User: The target is single-stranded DNA-binding protein from Actinomycetota.

Target sequence: MAGDTTITIVGNLTADPELRFTPSGAAVANFTVASTPRIYDRQTGEWKDGEALFLRCNIWREAAENVAESLTRGARVIVSGRLKQRSFETREGEKRTVIEVEVDEIGPSLRYATAKVNKASRSGGFGSGSRPAPAQTSSASGDDPWGSAPASGSFGGGDDEPPF

Starting minibinder: PLTIDLERRRLTYNGEEVELHYDPANNGMFYFYQREPGSDRLRKIYIEPAGRTPESVERIAVAIARYLERRARRAQQ

Structure prediction before any mutation:
Amino acid sequence: MAGDTTITIVGNLTADPELRFTPSGAAVANFTVASTPRIYDRQTGEWKDGEALFLRCNIWREAAENVAESLTRGARVIVSGRLKQRSFETREGEKRTVIEVEVDEIGPSLRYATAKVNKASRSGGFGSGSRPAPAQTSSASGDDPWGSAPASGSFGGGDDEPPF
Amino acid sequence: PLTIDLERRRLTYNGEEVELHYDPANNGMFYFYQREPGSDRLRKIYIEPAGRTPESVERIAVAIARYLERRARRAQQ
Repeated sequence: MAGDTTITIVGNLTADPELRFTPSGAAVANFTVASTPRIYDRQTGEWKDGEALFLRCNIWREAAENVAESLTRGARVIVSGRLKQRSFETREGEKRTVIEVEVDEIGPSLRYATAKVNKASRSGGFGSGSRPAPAQTSSASGDDPWGSAPASGSFGGGDDEPPF
Repeated sequence: PLTIDLERRRLTYNGEEVELHYDPANNGMFYFYQREPGSDRLRKIYIEPAGRTPESVERIAVAIARYLERRARRAQQ
């Protein structure tokens, strides 16, 4: 991915991840990571917490479901992804700019916790058994056929009721 | 099977019907609660409002059904 700015951040989830399903049927998980650096205070000779960095993160498809099932508010995580800037106009006509992380990889930090890892089922239309049918198991899933992630450029607030 | 009725604000999964709640503060999304396996905790599962065509609602229903099935299978392991 040419030109992408990558980032690795370690921090804690500020809330449970929000799992949602888009019109294409893709899953997305949204969460915010708070990273608090440690700064040496020369006057006291002690390390102190510095100002926290908050980054909004998005992760897609099967990983989104795994995040929602695995991580909760306060969990310490290691996140690797790509910074994306979005600009939009508020209902009052003001331009706003936000920076988000499109997550490539995430895992729990084991610095202060333990974890049990359960292997996730592969997505798609695999059979019910743990043994795949010959020659067809991966082709039936269509694991990454679409860049159908929702465009995030539409802001109008949520004041109006849906037109159902 | 899972069905979604946005007009009635109901979702039916395996014969059980749950309410879809409207969240205007969160981009006008709908959501329902799902109990986490082996826990008293409930999780919100959101549905984006831009998927209002019958085709998009069907895709969402299929995706949620698969998610819930995988979650249930994992809880049995």

Model: All structures and binding effects here are inferred by computation, not observed.

User: Does the binder candidate Phe30Ala + Tyr46Phe + Arg70His retain less affinity than the start?

Model: Yes, it is predicted to retain far less. Originally, Phe30 touches target Phe164, Tyr46 pairs backbones with target Leu19 and Phe21, and Arg70 forms a salt bridge with target Glu65. The candidate cannot be placed reliably, so the cause is unresolved. The start remains the baseline.

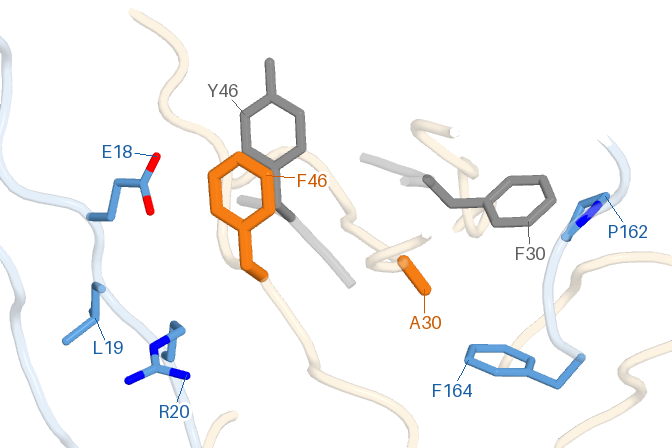
Tyr46Phe and Phe30Ala near target Glu18, Arg20 and Phe164, with old side chains gray, new ones orange and target residues blue. The close-ups each come from a single predicted structure, whose polar contacts are dashed; the text follows the consensus of the predictions, so the two can differ.

User: Does Ile45Val + Ala63Gly + Arg74Leu weaken binding?

Model: No, it strengthens predicted binding and becomes the baseline. Val45 still rests against target Phe21, which Gly63 only grazes. On the helix, Leu74 trades a salt bridge with target Glu69 for nonpolar contact with Ala120. The binder shifts, and its Arg70 gains a hydrogen bond to target Asn66. Any of these changes could contribute.

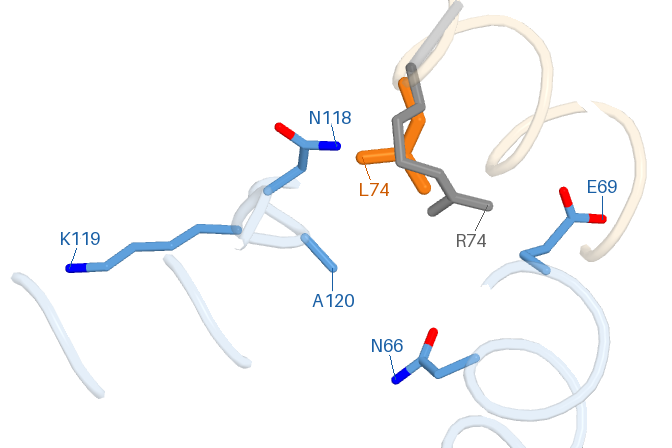
Arg74Leu near target Glu69 and Ala120.

User: Classify the effect of Glu48Arg + Arg59Ala on affinity: enhancing, neutral or detrimental?

Model: Strongly detrimental, by prediction. Loop residue 48 keeps its backbone bond to target Phe21, but now brings positive charge beside target Arg20, its former salt bridge partner. Ala59 loses the hydrogen bond to target Pro23's backbone. Both the repulsion and the lost bond plausibly hurt.

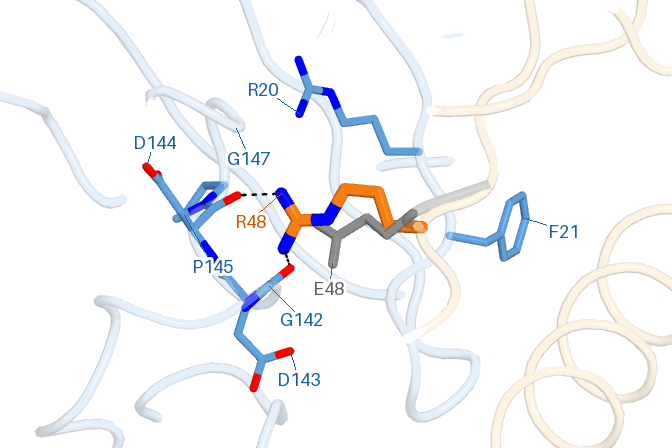
Glu48Arg near target Arg20 and Asp144, with the old binder overlaid on the new pose.

User: Does Arg41Asn + Leu74Met show enhanced affinity over the baseline?

Model: No, computed affinity is diminished. Met74 still contacts target Ala120, but uncharged Asn41 gives up the loop's salt bridge with target Asp16, and binder Arg43 stops packing against target Ala68. Neither replacement can be blamed alone.

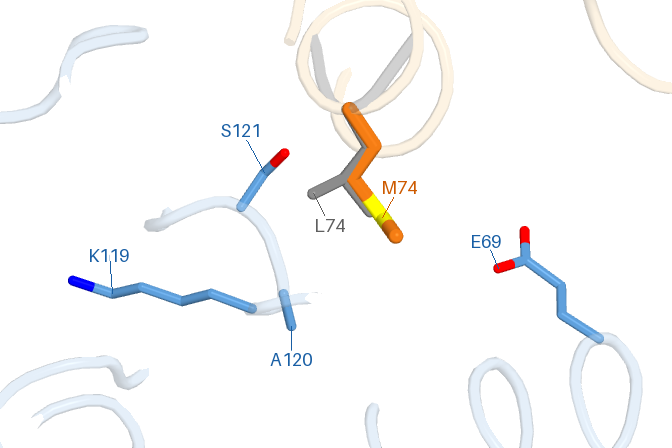
Leu74Met near target Ala120, with the old binder overlaid on the new pose.

User: After Arg59Lys + Tyr67Arg + Arg73Leu, does the binder bind more or less avidly?

Model: Much less avidly, the prediction suggests, with no dependable pose. In the baseline helix, Tyr67 lies against target Leu19, Phe21, Glu65 and Glu69, Arg59 bonds to target Pro23, and Arg73 makes little contact. Losing the aromatic ring is one possible cause.

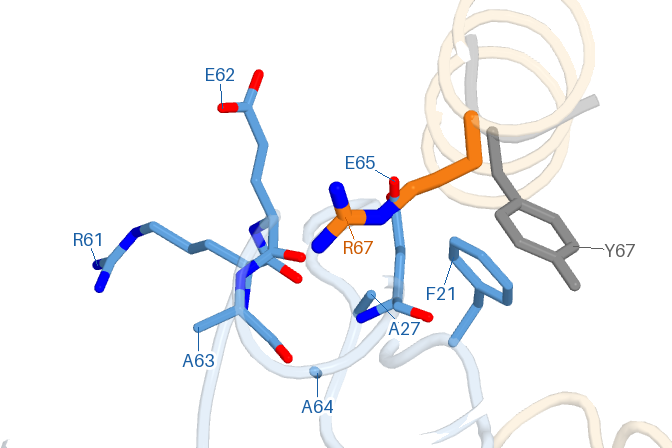
Tyr67Arg overlaid on the baseline pose near target Phe21 and Glu65.

User: I'm worried Arg59Gln + Ile60Tyr + Tyr67Leu might wreck binding. Should I be?

Model: Yes, binding is predicted to worsen sharply. Arg59 and Tyr67 are again replaced, and a bulky tyrosine may not fit where Ile60 meets target Thr22 and Pro23. Without a trustworthy pose, that remains conjecture.

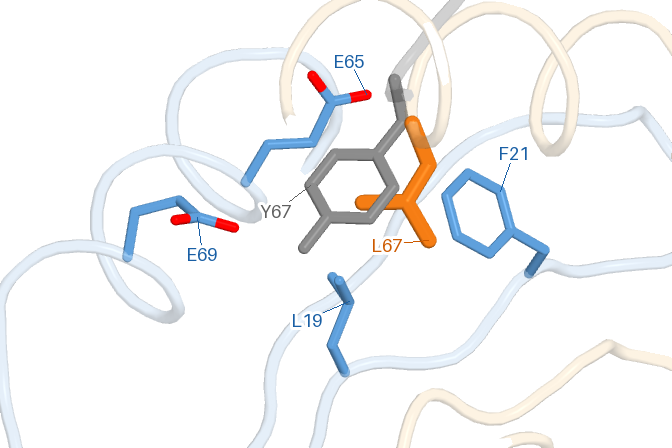
Tyr67Leu overlaid on the baseline pose near target Leu19 and Phe21.

User: Does Arg71Met + Arg73Glu retain less affinity than the baseline?

Model: No, predicted affinity is about the same, so the baseline stands. Met71 touches target Glu69 without the salt bridge, and binder Tyr67 loses its hold on that glutamate. Glu73 gains a hydrogen bond to target Ser121. Either this compensates or the lost contacts matter little.

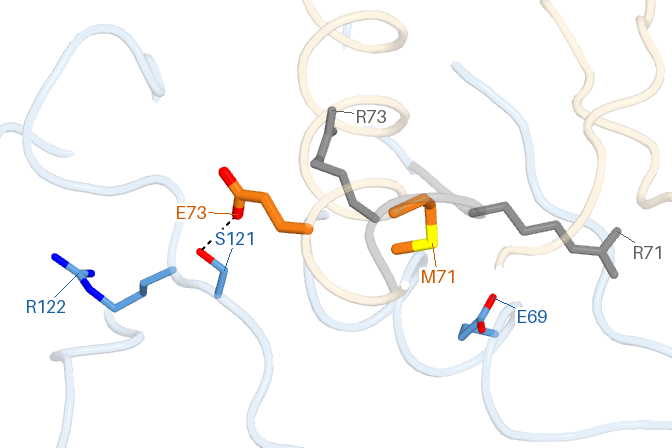
Arg73Glu and Arg71Met near target Glu69 and Ser121.

User: Does Glu69Arg + Arg70Ala in the binder weaken binding?

Model: Yes, modelled binding weakens greatly, and no clear placement emerges. The binder's Glu69 has no stable contact, whereas Arg70 engages target Glu62, Glu65 and Asn66. Removing a positive side chain from that acidic patch seems the likelier cause.

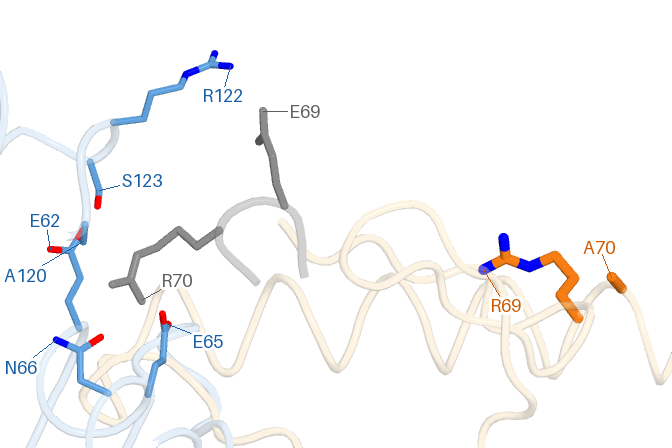
Arg70Ala and Glu69Arg overlaid on the baseline pose near target Glu62, Glu65 and Asn66.

User: Is Arg59Ile + Arg70Tyr enhancing, neutral or detrimental?

Model: Severely detrimental in the prediction, with the pose uncertain. Isoleucine cannot reproduce Arg59's hydrogen bond to target Pro23, nor tyrosine Arg70's salt bridge with target Glu65. Either loss could be responsible.

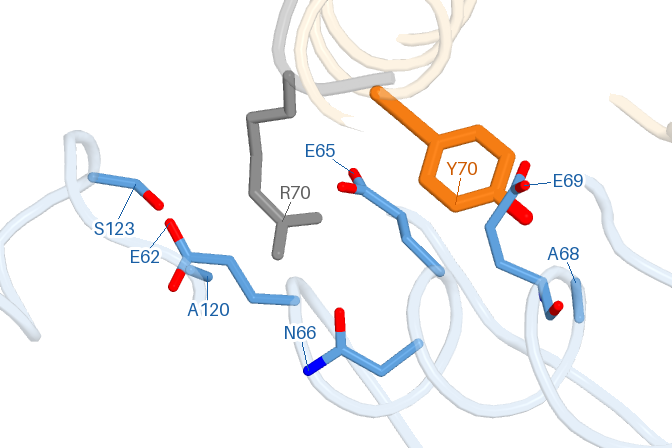
Arg70Tyr overlaid on the baseline pose near target Glu62 and Glu65.

User: Does Glu48Ala + Ile60Leu show enhanced affinity?

Model: No, expected affinity is greatly diminished. Alanine removes the carboxylate facing target Arg20, while leucine alters the branching against target Thr22 and Pro23. The candidate has no reliable pose to show which matters.

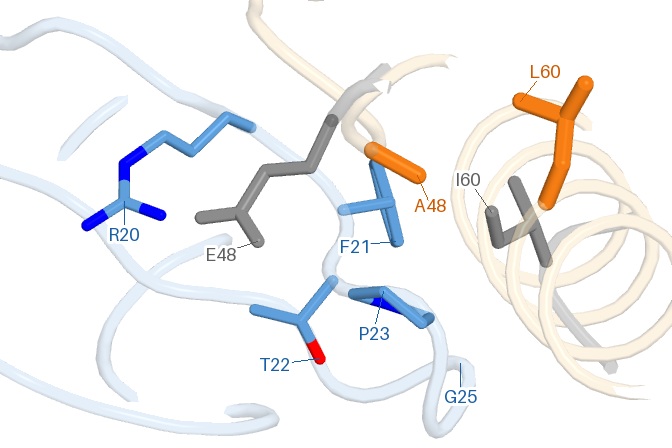
Glu48Ala and Ile60Leu overlaid on the baseline pose near target Arg20 and Pro23.

User: After Arg43Val + Glu69Lys + Gln77Arg, does the binder bind more or less avidly?

Model: Far less avidly, as modelled. On the strand, Val43 loses arginine's hydrogen bond to target Ala68's backbone and its salt bridge with target Glu69. The binder moves, breaking links from Arg41 to target Asp16 and Tyr67 to target Glu69. Binder Lys69 makes no lasting contact, and Arg77's new bond to target Lys119 apparently cannot compensate.

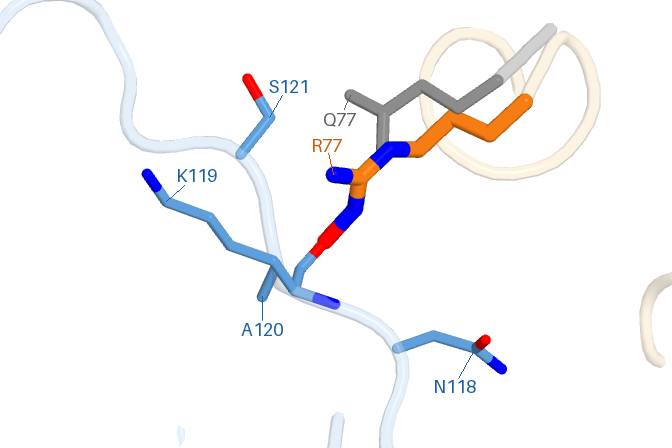
Gln77Arg near target Lys119, with the old binder overlaid on the new pose.

User: Should I worry that Glu36Tyr + Pro37Ile might wreck binding?

Model: No, it is predicted to enhance binding and becomes the baseline. In this loop, Tyr36 removes a negative charge near target Asp16 and touches target Thr72, while Ile37 packs against target Glu69 and bonds to it through the backbone. Relieved repulsion and the amide hydrogen that proline lacks may both help. As the binder shifts, its Tyr13, Val18 and Phe32 meet target Trp146, while Tyr67 leaves target Glu69.

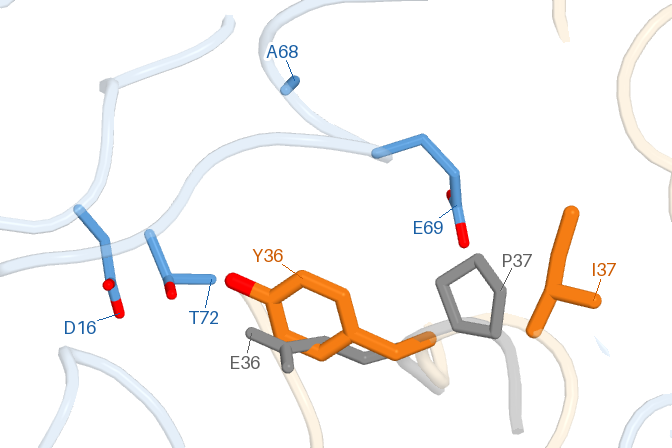
Glu36Tyr and Pro37Ile near target Asp16, Glu69 and Thr72, with the old binder overlaid on the new pose.

User: Does Met29Lys + Tyr36Leu + Arg41Lys retain less affinity than this baseline?

Model: No, computed affinity is similar, and the baseline stays. Lys29 puts like charge near target Arg20, and the new Trp146 contacts disappear. However, Leu36 meets target Glu69, Lys41 meets target Thr72, and binder Arg43 takes over the salt bridge with target Asp16, perhaps offsetting the costs.

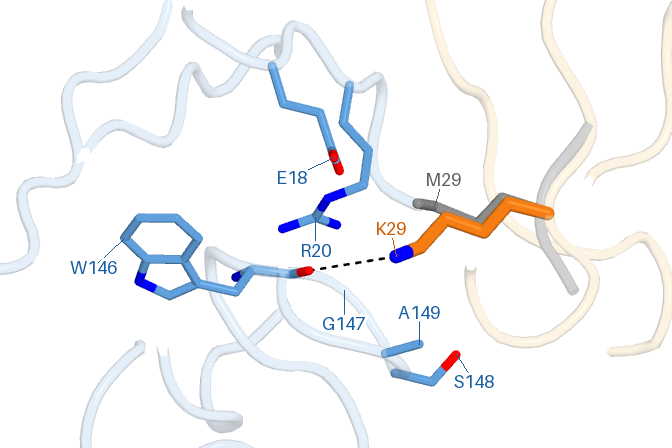
Met29Lys near target Arg20, with the old binder overlaid on the new pose.

User: Does Leu42Tyr + Glu48Asp weaken binding?

Model: No, predicted binding looks unaffected. The shorter Asp48 keeps the salt bridge with target Arg20 and the backbone bond to Phe21. Tyr42 loses leucine's contacts with target Gly147 and Phe155, and packing around target Trp146 again recedes, suggesting these contacts are dispensable.

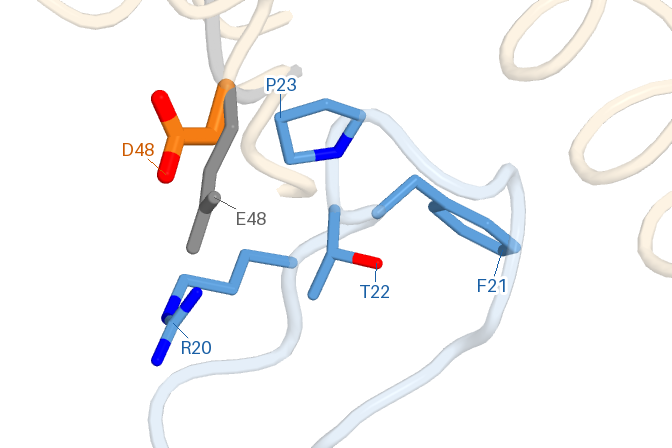
Glu48Asp near target Arg20 and Phe21.

User: How would you classify Gln34Glu + Tyr36Met + Glu48Asp: enhancing, neutral or detrimental?

Model: Neutral, by prediction. Glu34 gives up only glancing contacts, Met36 touches target Glu69 and Thr72, and Trp146 packing dwindles again. This time Asp48 keeps its backbone bond but loses the salt bridge with target Arg20, so that bridge seems not to be essential.

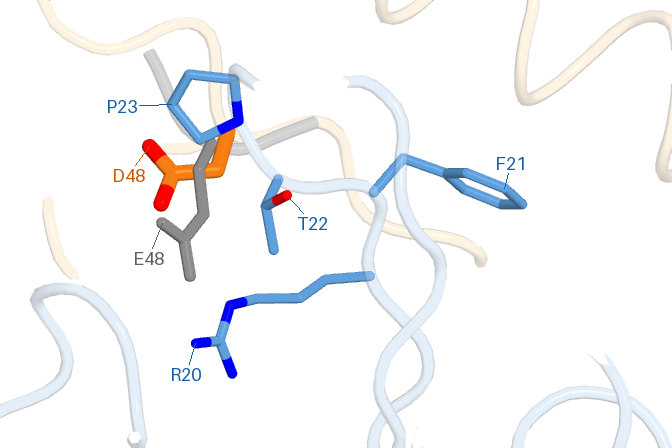
Glu48Asp beside target Arg20, Phe21 and Pro23.

User: Does Leu42His + Gln77Ala show enhanced affinity over the baseline?

Model: No, modelled affinity is comparable. His42 lets go of target Gly147 and Phe155, and terminal Ala77 loses only a faint touch on target Asn118. Both positions appear peripheral.

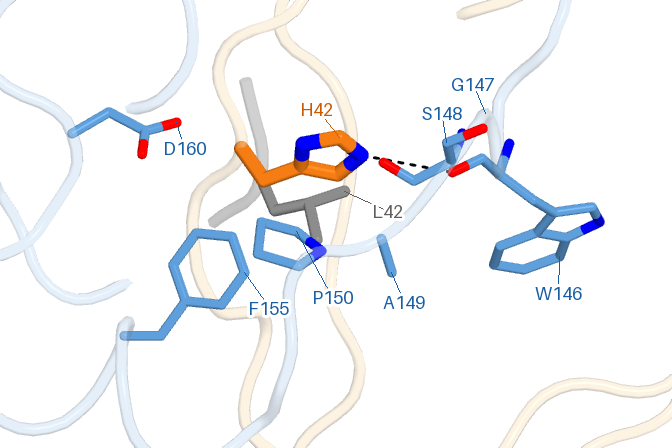
Leu42His near target Gly147 and Phe155.

User: After Asp40Glu + Arg73Tyr, does the binder bind more or less avidly?

Model: Apparently neither; predicted binding is about unchanged. Neither acid at loop position 40 engages the target steadily. Tyr73 exchanges a hydrogen bond to target Arg122's backbone for packing against Ser121, and binder Arg71 loses its salt bridge with target Glu69 at no evident net cost.

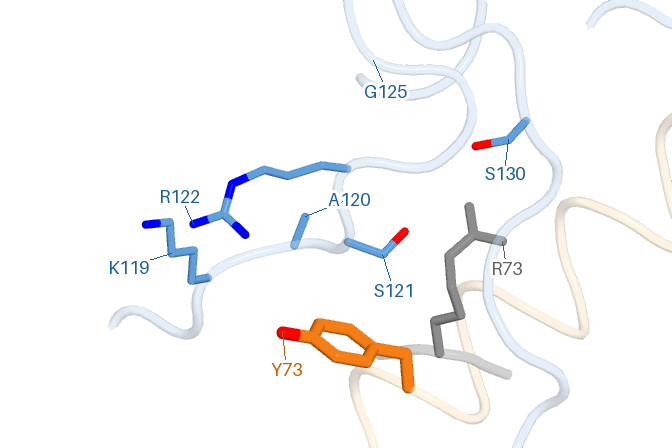
Arg73Tyr near target Ser121 and Arg122.

User: Which design comes out best, and what does this target want?

Model: The best predicted binder carries Glu36Tyr + Pro37Ile + Ile45Val + Ala63Gly + Arg74Leu: PLTIDLERRRLTYNGEEVELHYDPANNGMFYFYQRYIGSDRLRKVYIEPAGRTPESVERIAVGIARYLERRARLAQQ

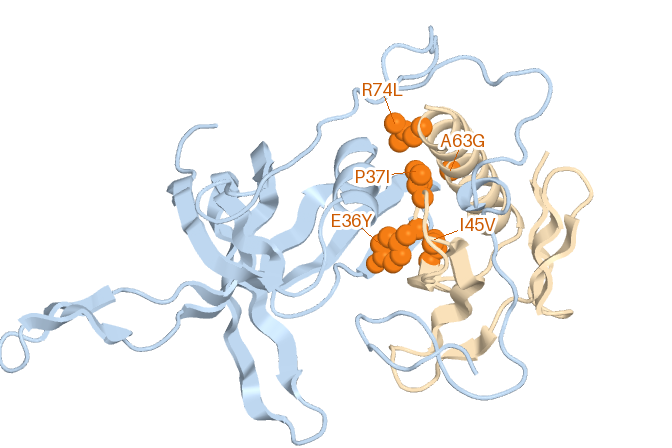
The final complex, with the target pale blue, the binder pale orange and side chains that differ from the start as orange spheres.

The predictions favor backbone pairing from binder positions 46 and 48 to the target strand at Leu19 and Phe21. Around it, nonpolar Val45, Ile60 and Ile64 and aromatic Tyr67 cover target Leu19, Phe21 and Pro23. They also favor keeping binder arginines at 43, 59 and 70, facing target Ala68, Pro23 and Glu65 respectively, and an acid of either length at 48.

The predicted gains come with an uncharged, hydrophobic residue at 36, isoleucine at 37, smaller residues at 45 and 63, and leucine at 74. Binder positions 40, 42, 71 and 73 look tolerant, and extra packing on target Trp146 seems optional.

Because replacements come in groups, each preference is an inference. On that basis, the predictions favor avoiding negative charge at 36, arginine at 48, and loss of Tyr67 or those three arginines.